Biochemist: What is the target, and what binds it?

Structural biologist: The target is a SnoaL-like domain-containing protein from Mycobacteriales, and this sequence may be one domain of it. The binder is a nanobody. Residues are numbered sequentially along each chain.
Target: MTANFHPEITLREADCLPYPGVFTGIKAFREDLLGKLLAGLDLEVEEREVLDAGNGIVVVRMCGQFTSKHTGRSVQMPMVEIYQVVDGKIVDVDIYYKDAAAISKLYWER
Starting nanobody: QVQLQESGGGLVQAGGSLRLSCTTSGLTTDDYSISWFRQAPGEEREFVGAIDGEDGSTDYADSVKGRFTISRDNAKNTFYLQMNSLKTEDTAVYYCAAVIWGEDDRRVLRVYWGQGTQVTVSS

A model of the two together, with the target as the first chain:
Amino acid sequence: MTANFHPEITLREADCLPYPGVFTGIKAFREDLLGKLLAGLDLEVEEREVLDAGNGIVVVRMCGQFTSKHTGRSVQMPMVEIYQVVDGKIVDVDIYYKDAAAISKLYWER
Amino acid sequence: QVQLQESGGGLVQAGGSLRLSCTTSGLTTDDYSISWFRQAPGEEREFVGAIDGEDGSTDYADSVKGRFTISRDNAKNTFYLQMNSLKTEDTAVYYCAAVIWGEDDRRVLRVYWGQGTQVTVSS
Repeated sequence: MTANFHPEITLREADCLPYPGVFTGIKAFREDLLGKLLAGLDLEVEEREVLDAGNGIVVVRMCGQFTSKHTGRSVQMPMVEIYQVVDGKIVDVDIYYKDAAAISKLYWER
Repeated sequence: QVQLQESGGGLVQAGGSLRLSCTTSGLTTDDYSISWFRQAPGEEREFVGAIDGEDGSTDYADSVKGRFTISRDNAKNTFYLQMNSLKTEDTAVYYCAAVIWGEDDRRVLRVYWGQGTQVTVSS
């Protein structure tokens, strides 16, 4: 997946997540977004549907399962990621969760 | 199934060096990264660094940058964490993890963890 990322990719994380906002570049994705989330959660994401919206825009409907490393509790929910593709590379990912607040509660609970 | 096992942990004096190994099996594509995490007693697990399985690019947490180096042995499916200039605050259980994209038609992302190896840095 990161091999398909443009080096200056932007990833837009939901505001309710523990590490919200815009992350630019593969280092920020690995360290500041994914690395920090994996410190507190286990993640499994399954594709449900891929929709071509034209003009290089791809909408991926998916299901995410998030498990707390501290409590062992899990939540599962629908997710959507909206990709902008240019010249075969993903340049932007906009990330949506059906219940983003539940993920933050799961992450911070002890 | 993807499996990971850490080894090489132990006791080392501050200022010393130690090399950890992460032996992998079941990686069927290059679309993954190997990440190292650590957890000290009573603290949160923290990201240490990662290496991309396809192009070998690396990233490191600021706290270890310049002291730790991640590399791989192509012949053995083994990844290394070389830890130099060790400090007492580096004492932790070290974990490797495989972050895998597109493992099958339905999976977009899955993470597999090793069991961890203890590193203790004495003053």

Biochemist: Where does the nanobody sit, and how sure is any of this?

Structural biologist: It covers a target helix running from about Ile26 to Ala39, the neighbouring strand from Asp42 to Glu47, and the chain's start at Met1 and Thr2. In the starting model, binder CDR3 pairs backbone to backbone with that strand, with binder Leu109 against target Leu43 and Val45. Binder CDR2 places Asp52, Ser57 and Asp59 around target Arg30, and framework Phe37 and Phe47 lie against the helix. The structures and the binding outcomes alike are computed estimates, and only experiments could confirm them.

Biochemist: Then let's take the edits one round at a time, each against the template, meaning the best-ranked design so far. First is p.Leu109Gly, in CDR3. How does it fare?

Structural biologist: It ranks far worse, so the template stays as it is. Leu109 rests on target Leu43 and Val45 and shares a backbone hydrogen bond with Val45. With glycine, the model no longer places the nanobody with confidence. Probably the loss of a greasy side chain from a greasy patch is to blame.

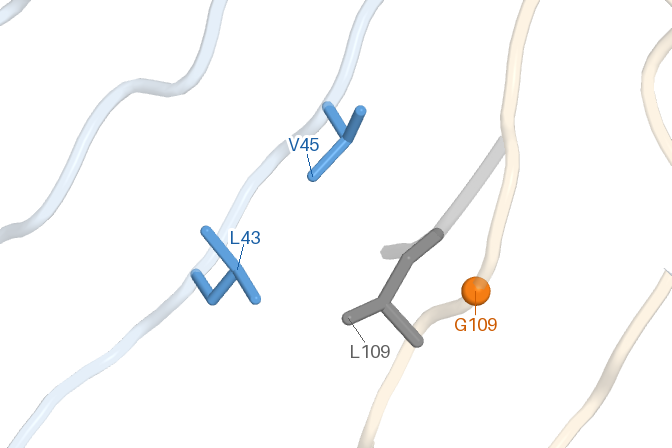
Close-up of p.Leu109Gly, with the old side chain in gray, the new one in orange and the target's Leu43 and Val45 in blue. The close-ups each come from a single predicted structure, whose polar contacts are dashed; the text goes by what most predictions agree on, which may be fewer bonds.

Biochemist: Next is p.Ala50Lys, in CDR2. What happens when that small residue becomes a lysine?

Structural biologist: The modelled interface deteriorates badly, and the edit is dropped. Ala50 makes only marginal contact with target Arg30. The lysine version has no reliable predicted placement, so there are no new contacts to read. A likely reason is that a long, positive side chain is a poor fit beside a positive arginine.

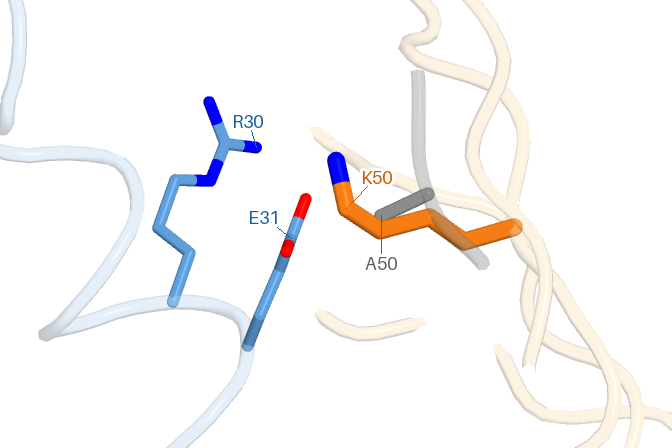
Close-up of p.Ala50Lys near the target's Arg30 and Glu31.

Biochemist: The next round pairs p.Ser57Arg/p.Arg106Tyr, one edit in CDR2 and one in CDR3. Where does the pair land?

Structural biologist: It ranks worse than the template, which stands. Ser57 hydrogen-bonds to target Arg30, whereas Arg57 brings a second positive charge close to it. At 106, the arginine's backbone pairing with target Glu47 gives way to tyrosine side-chain contact with the same residue. Repulsion at Arg30 may contribute, but the round can't divide the blame between the two edits.

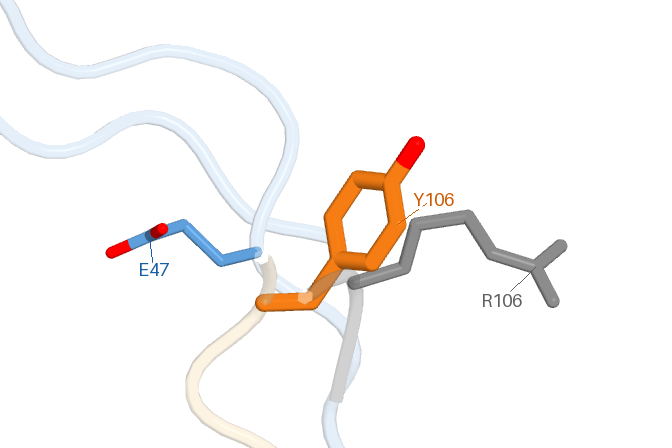
Close-up of p.Arg106Tyr beside the target's Glu47.

Biochemist: Position 57 comes up again in p.Ser57Leu/p.Val99Pro, the second edit being in CDR3. What is the verdict?

Structural biologist: Far worse, and the template is kept. Leu57 loses the serine's hydrogen bond and only grazes target Arg30. Pro99 does gain contact with target Leu34, where Val99 had only slight contact with Leu34 and Leu38. Elsewhere, binder Asp31 and Asp52 lose their hydrogen bonds to target Met1 and Thr2. Proline can reshape a loop, which might explain those distant losses, but neither edit is isolated.

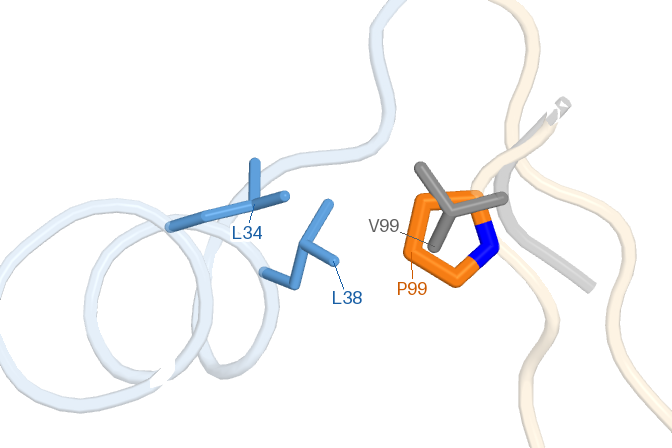
Close-up of p.Val99Pro near the target's Leu34 and Leu38.

Biochemist: How about p.Ser57Glu/p.Leu109Ile, which puts an acid in CDR2 and a different aliphatic residue in CDR3?

Structural biologist: This one ranks about level with the template, so it isn't adopted. Ile109 keeps everything Leu109 had: the contacts with target Leu43 and Val45, and the backbone pairing with Val45. Glu57 has no steady contact with the target, yet the pair holds its rank. Binder Arg107 also gains a backbone hydrogen bond to Glu47. The similar size and greasiness of isoleucine and leucine probably help.

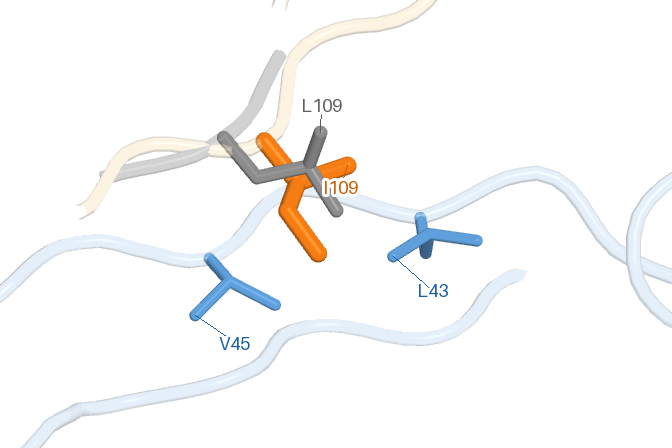
Close-up of p.Leu109Ile against the target's Leu43 and Val45.

Biochemist: Now a single edit in CDR2, p.Asp59Gly. Does removing that side chain matter?

Structural biologist: Hardly: the rank is about the same, and the template is unchanged. Asp59 lies against target Lys27 and Arg30 and forms a salt bridge with Arg30. Gly59 loses all that and only brushes Lys27 and Glu31. Meanwhile binder Asp31 gains contact with Met1 and hydrogen bonds to Thr2, though Asp52 loses its own bond to Thr2. The gains at the target's N-terminus may offset the lost charge pair.

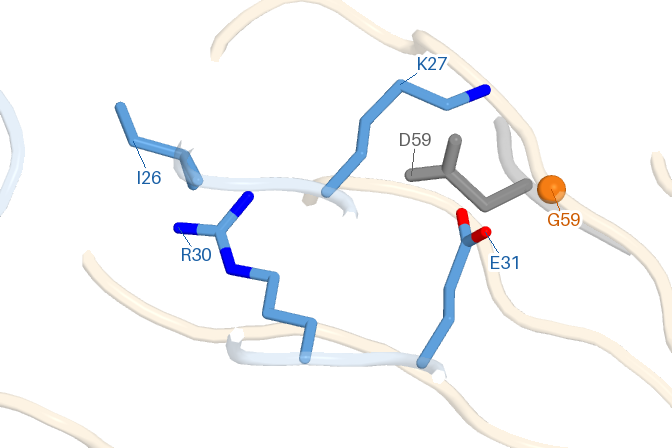
Close-up of p.Asp59Gly near the target's Ile26, Lys27, Arg30 and Glu31.

Biochemist: The next edit, p.Asp52Asn, swaps an acid for its neutral amide. What does it do?

Structural biologist: The modelled interface deteriorates, so the aspartate stays. Asp52 hydrogen-bonds to target Thr2 and forms a salt bridge with Arg30. Asn52 keeps neither and has just marginal contact with Arg30. Losing the negative charge beside a positive arginine is the simplest explanation.

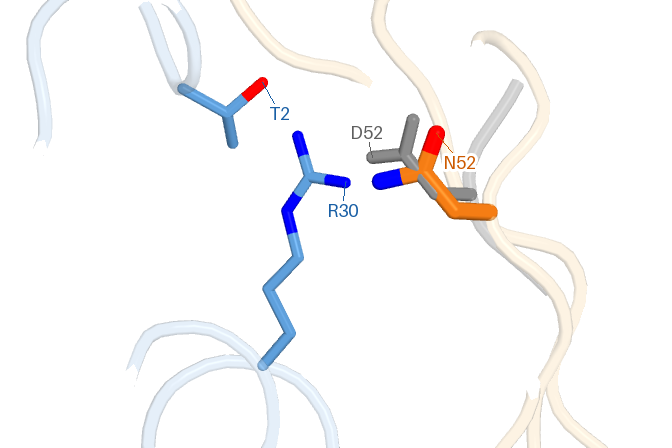
Close-up of p.Asp52Asn near the target's Thr2 and Arg30.

Biochemist: Then p.Thr58Ile, also in CDR2?

Structural biologist: It ranks better and becomes the new template. The contacts don't explain why: threonine and isoleucine alike make only slight contact with target Arg30, and no other contact changes. Every later round carries Ile58 unless it edits that position.

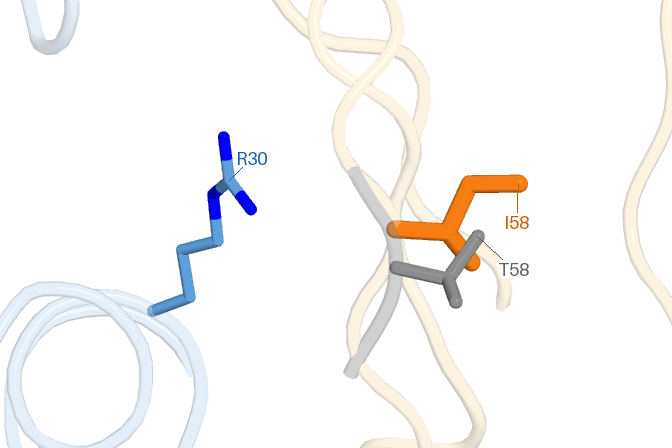
Close-up of p.Thr58Ile near the target's Arg30.

Biochemist: On that template, what does p.Asp31Tyr do in CDR1?

Structural biologist: It ranks worse, and Asp31 is retained. The aspartate's side chain hydrogen-bonds to the backbone of target Met1 and rests against that residue. Tyr31 has little contact with Met1 and no such bond. Losing that small acidic group is a plausible cause.

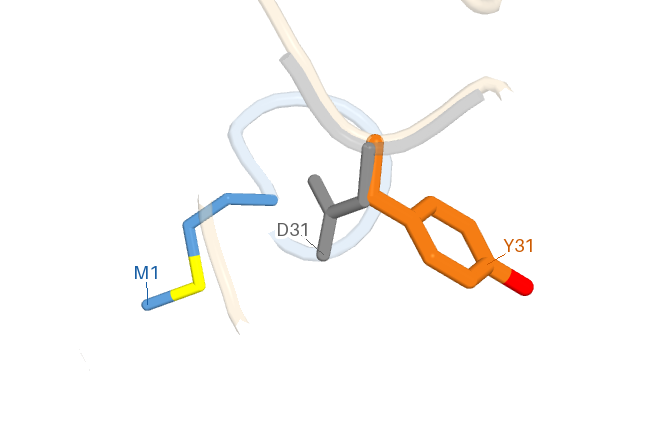
Close-up of p.Asp31Tyr near the target's Met1.

Biochemist: Next, p.Asp59Ala/p.Leu109Gln changes CDR2 and CDR3 together. What comes out?

Structural biologist: A far worse rank, so the template holds. The model can't settle on a placement, leaving no new contacts to compare. Asp59 had its salt bridge with target Arg30, and Leu109 its greasy contacts with Leu43 and Val45. Since p.Asp59Gly alone ranked level, suspicion falls on a polar glutamine in a greasy spot, but alanine at 59 was never tested alone.

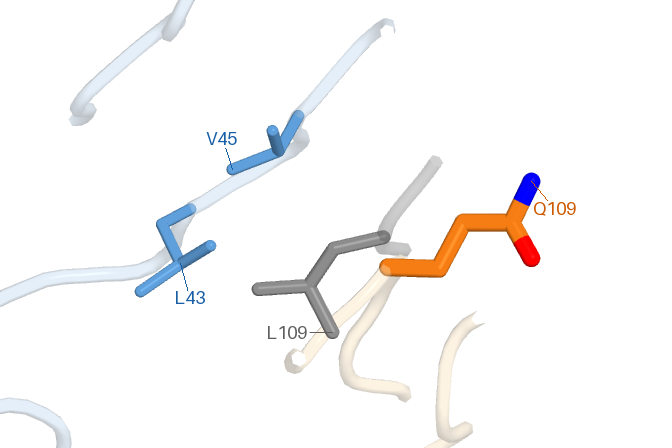
Close-up of p.Leu109Gln near the target's Leu43 and Val45.

Biochemist: Position 57 returns on its own, as p.Ser57Tyr. How does it rank?

Structural biologist: Worse, and Ser57 remains. Its side chain hydrogen-bonds to target Arg30; in Tyr57, only the backbone does. The lost side-chain bond can't be the whole story, because the pair with Glu57 ranked level without it. Tyrosine's bulk may be unwelcome here, though the contacts don't prove it.

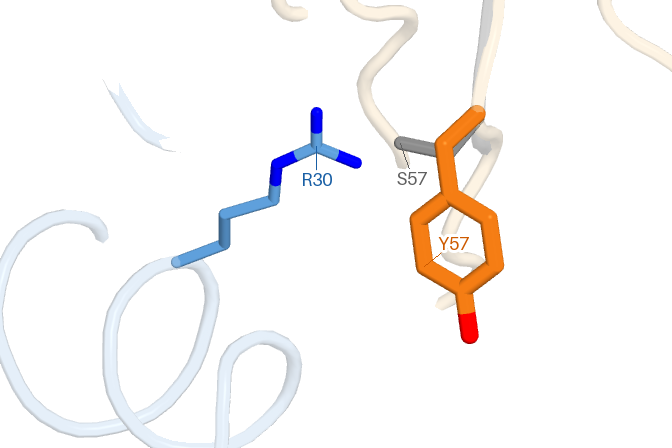
Close-up of p.Ser57Tyr near the target's Arg30.

Biochemist: What about p.Gly102Trp, which puts the largest side chain in place of the smallest, in CDR3?

Structural biologist: The modelled interface improves greatly, and Trp102 joins the template. Gly102 had no steady contact with the target. Trp102 lies against target Met1, Tyr83 and Ile90, and its side chain hydrogen-bonds to Met1's backbone. Binder Ser33 and Asp52 also gain contacts with Met1. There are costs: Asp52 loses its salt bridge with Arg30, and Tyr60 and Arg106 lose backbone bonds to Lys27 and Glu47. The gain probably comes from a broad aromatic surface meeting greasy and aromatic neighbours.

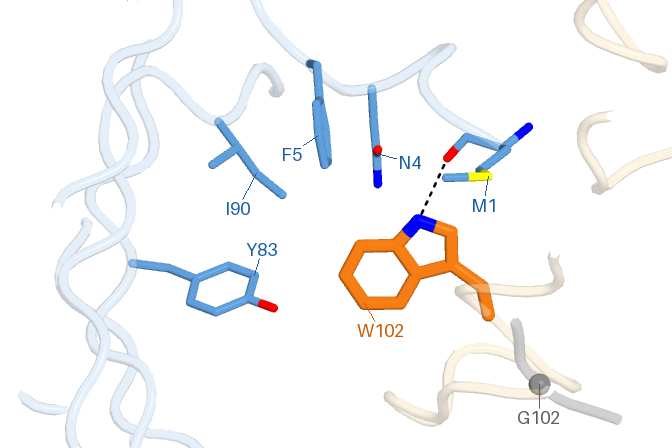
Close-up of p.Gly102Trp near the target's Met1, Asn4, Phe5, Tyr83 and Ile90.

Biochemist: With Trp102 in place, what does p.Ile51Phe do in CDR2?

Structural biologist: It ranks worse and goes no further. Ile51 had only slight contact with target Arg30, and Phe51 has none that lasts. Around it the changes are mixed: Asp52 regains its salt bridge with Arg30 and Tyr60 its backbone bond to Lys27, while Ser33 loses Met1 and Asp52 loses a bond to Thr2's backbone. The contacts don't give a clear reason.

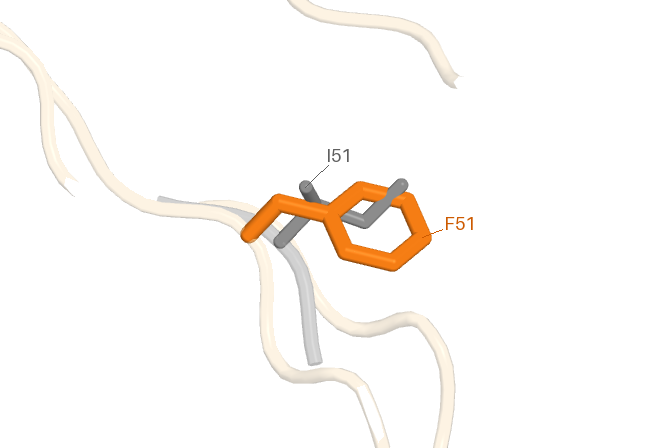
Close-up of p.Ile51Phe, with no target residue close enough to be drawn.

Biochemist: Then p.Ser33Arg, in CDR1?

Structural biologist: Far worse, so serine stays for now. Ser33 touches target Met1; Arg33 instead presses against Arg30, positive against positive. Asp52 recovers its salt bridge with Arg30 but loses its hydrogen bond to Met1's backbone, and binder Glu44 loses its bond to His70. Charge repulsion at Arg30 is the likely main problem.

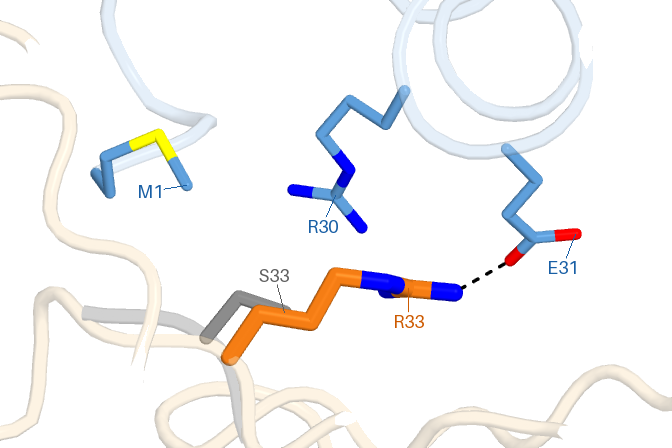
Close-up of p.Ser33Arg near the target's Met1, Arg30 and Glu31.

Biochemist: Next comes p.Ile58Ala/p.Leu109Phe, which revisits two positions. Does the combination help?

Structural biologist: No, it ranks worse, and both edits are left out. Phe109 keeps the leucine's contacts and backbone pairing, and adds target Leu34 and Leu38. Ala58, like Ile58, makes only slight contact with Arg30. Losses appear elsewhere: Asp52 and Val99 come away from Met1, and Ser57 loses a hydrogen bond to Arg30. Isoleucine had helped at 58, so removing it may be the harmful part, but this round can't show that.

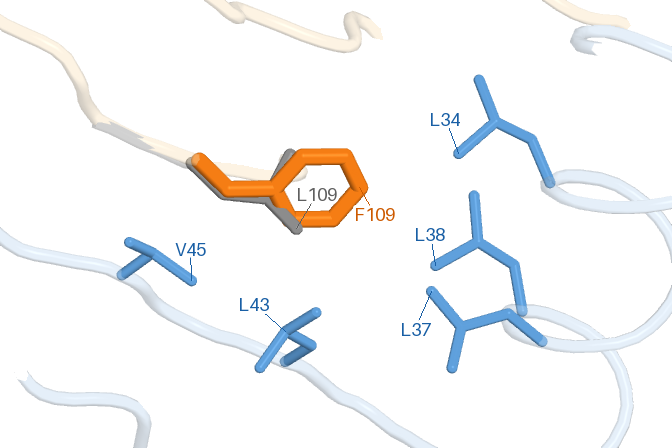
Close-up of p.Leu109Phe near the target's Leu34, Leu37, Leu38, Leu43 and Val45.

Biochemist: How does p.Asp59Pro/p.Arg110His fare, with one edit in CDR2 and one in CDR3?

Structural biologist: The modelled interface deteriorates severely, and the template is untouched. Pro59 keeps contact with target Lys27 but loses Arg30. Arg110 had a salt bridge with target Glu46 and a hydrogen bond to Val45's backbone; His110 has only a hydrogen bond to Glu46. Asp52 also swings from Met1 towards Arg30. Histidine usually carries less positive charge than arginine, which may weaken the hold on Glu46, but the edits aren't separated.

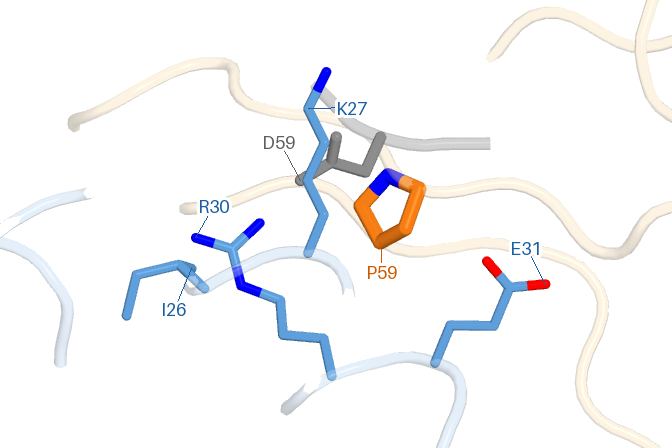
Close-up of p.Asp59Pro near the target's Ile26, Lys27, Arg30 and Glu31.

Biochemist: And p.Ser33Asp/p.Leu109Phe, which puts an acid in CDR1 and phenylalanine in CDR3?

Structural biologist: This pair ranks better, and both edits enter the template. Asp33 keeps contact with target Met1 and adds a salt bridge with Arg30. Phe109 again reaches Leu34 and Leu38 as well as Leu43 and Val45. Binder Tyr32 gains backbone pairing with Met1, and Trp101 a hydrogen bond to Tyr83, while Trp102 loses its bond to Met1's backbone. Opposite charges at Arg30 and a larger greasy contact both make sense as reasons, but the credit belongs to the pair.

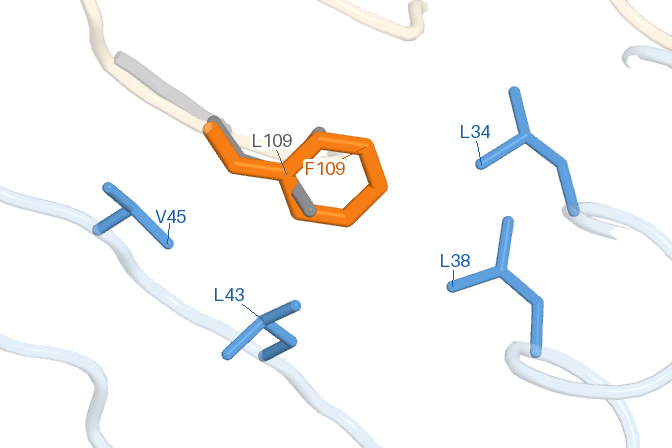
Close-up of p.Leu109Phe near the target's Leu34, Leu38, Leu43 and Val45.

Biochemist: What does p.Asp55Gly do, back in CDR2?

Structural biologist: It makes no real difference to the rank, so Asp55 stays. That aspartate only skims target Ala3, and Gly55 has no steady contact. Asp52 and Ser57 each lose a hydrogen bond, to Thr2's backbone and to Arg30, without a visible penalty. Asp55 itself seems to contribute little.

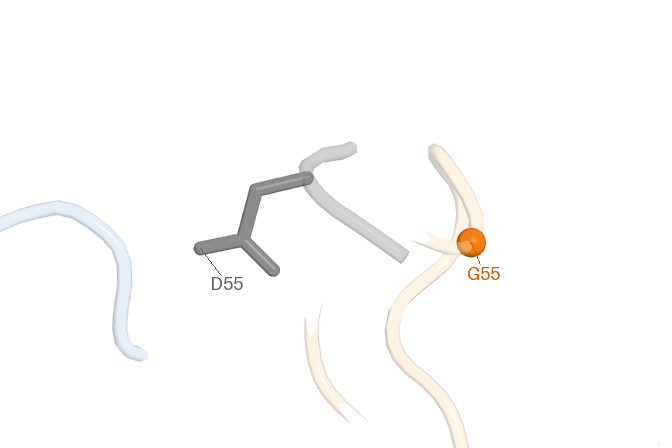
Close-up of p.Asp55Gly, with the old binder laid onto the new pose and no target residue close enough to be drawn.

Biochemist: So which design ends up on top?

Structural biologist: The template from the Asp33 and Phe109 round. It carries p.Ser33Asp/p.Thr58Ile/p.Gly102Trp/p.Leu109Phe, is predicted to rank far better than the start, and has a confidently modelled interface.
Best design: QVQLQESGGGLVQAGGSLRLSCTTSGLTTDDYDISWFRQAPGEEREFVGAIDGEDGSIDYADSVKGRFTISRDNAKNTFYLQMNSLKTEDTAVYYCAAVIWWEDDRRVFRVYWGQGTQVTVSS

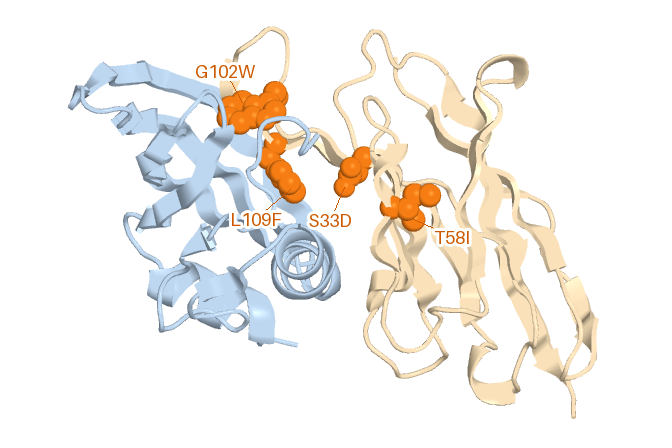
The whole final complex, with the target in pale blue, the binder in pale orange and the side chains that differ from the start as orange spheres.

Biochemist: What does this target want from a binder, then?

Structural biologist: The predictions favor four things. First, binder position 109 wants a greasy side chain against target Leu43 and Val45. Leucine serves, isoleucine held level in a pair, and phenylalanine reaches further but won in one pair and lost in another. Glycine failed there, and glutamine failed in a pair.

Second, position 102 wants a large aromatic. Tryptophan, tested alone, gave the clearest gain, by filling space beside Met1, Tyr83 and Ile90.

Third, the surroundings of target Arg30 favor acids over bases. Asp52 is worth keeping, and Asp33 looks good, though it was tested only alongside Phe109. Avoid arginine at 33 and lysine at 50; arginine at 57 also lost, in a pair. Not every acid matters equally, since Asp59 could become glycine without loss, although alanine and proline there fell in failing pairs.

Fourth, Asp31 should stay to hold the backbone of Met1. Small Ser57 is a safer choice than tyrosine, and isoleucine suits 58 for reasons the contacts don't reveal.

Biochemist: And where is there freedom?

Structural biologist: Asp55 looks open to change. Ile51 doesn't welcome phenylalanine, even though it hardly meets the target, so slight contact alone doesn't make a position free.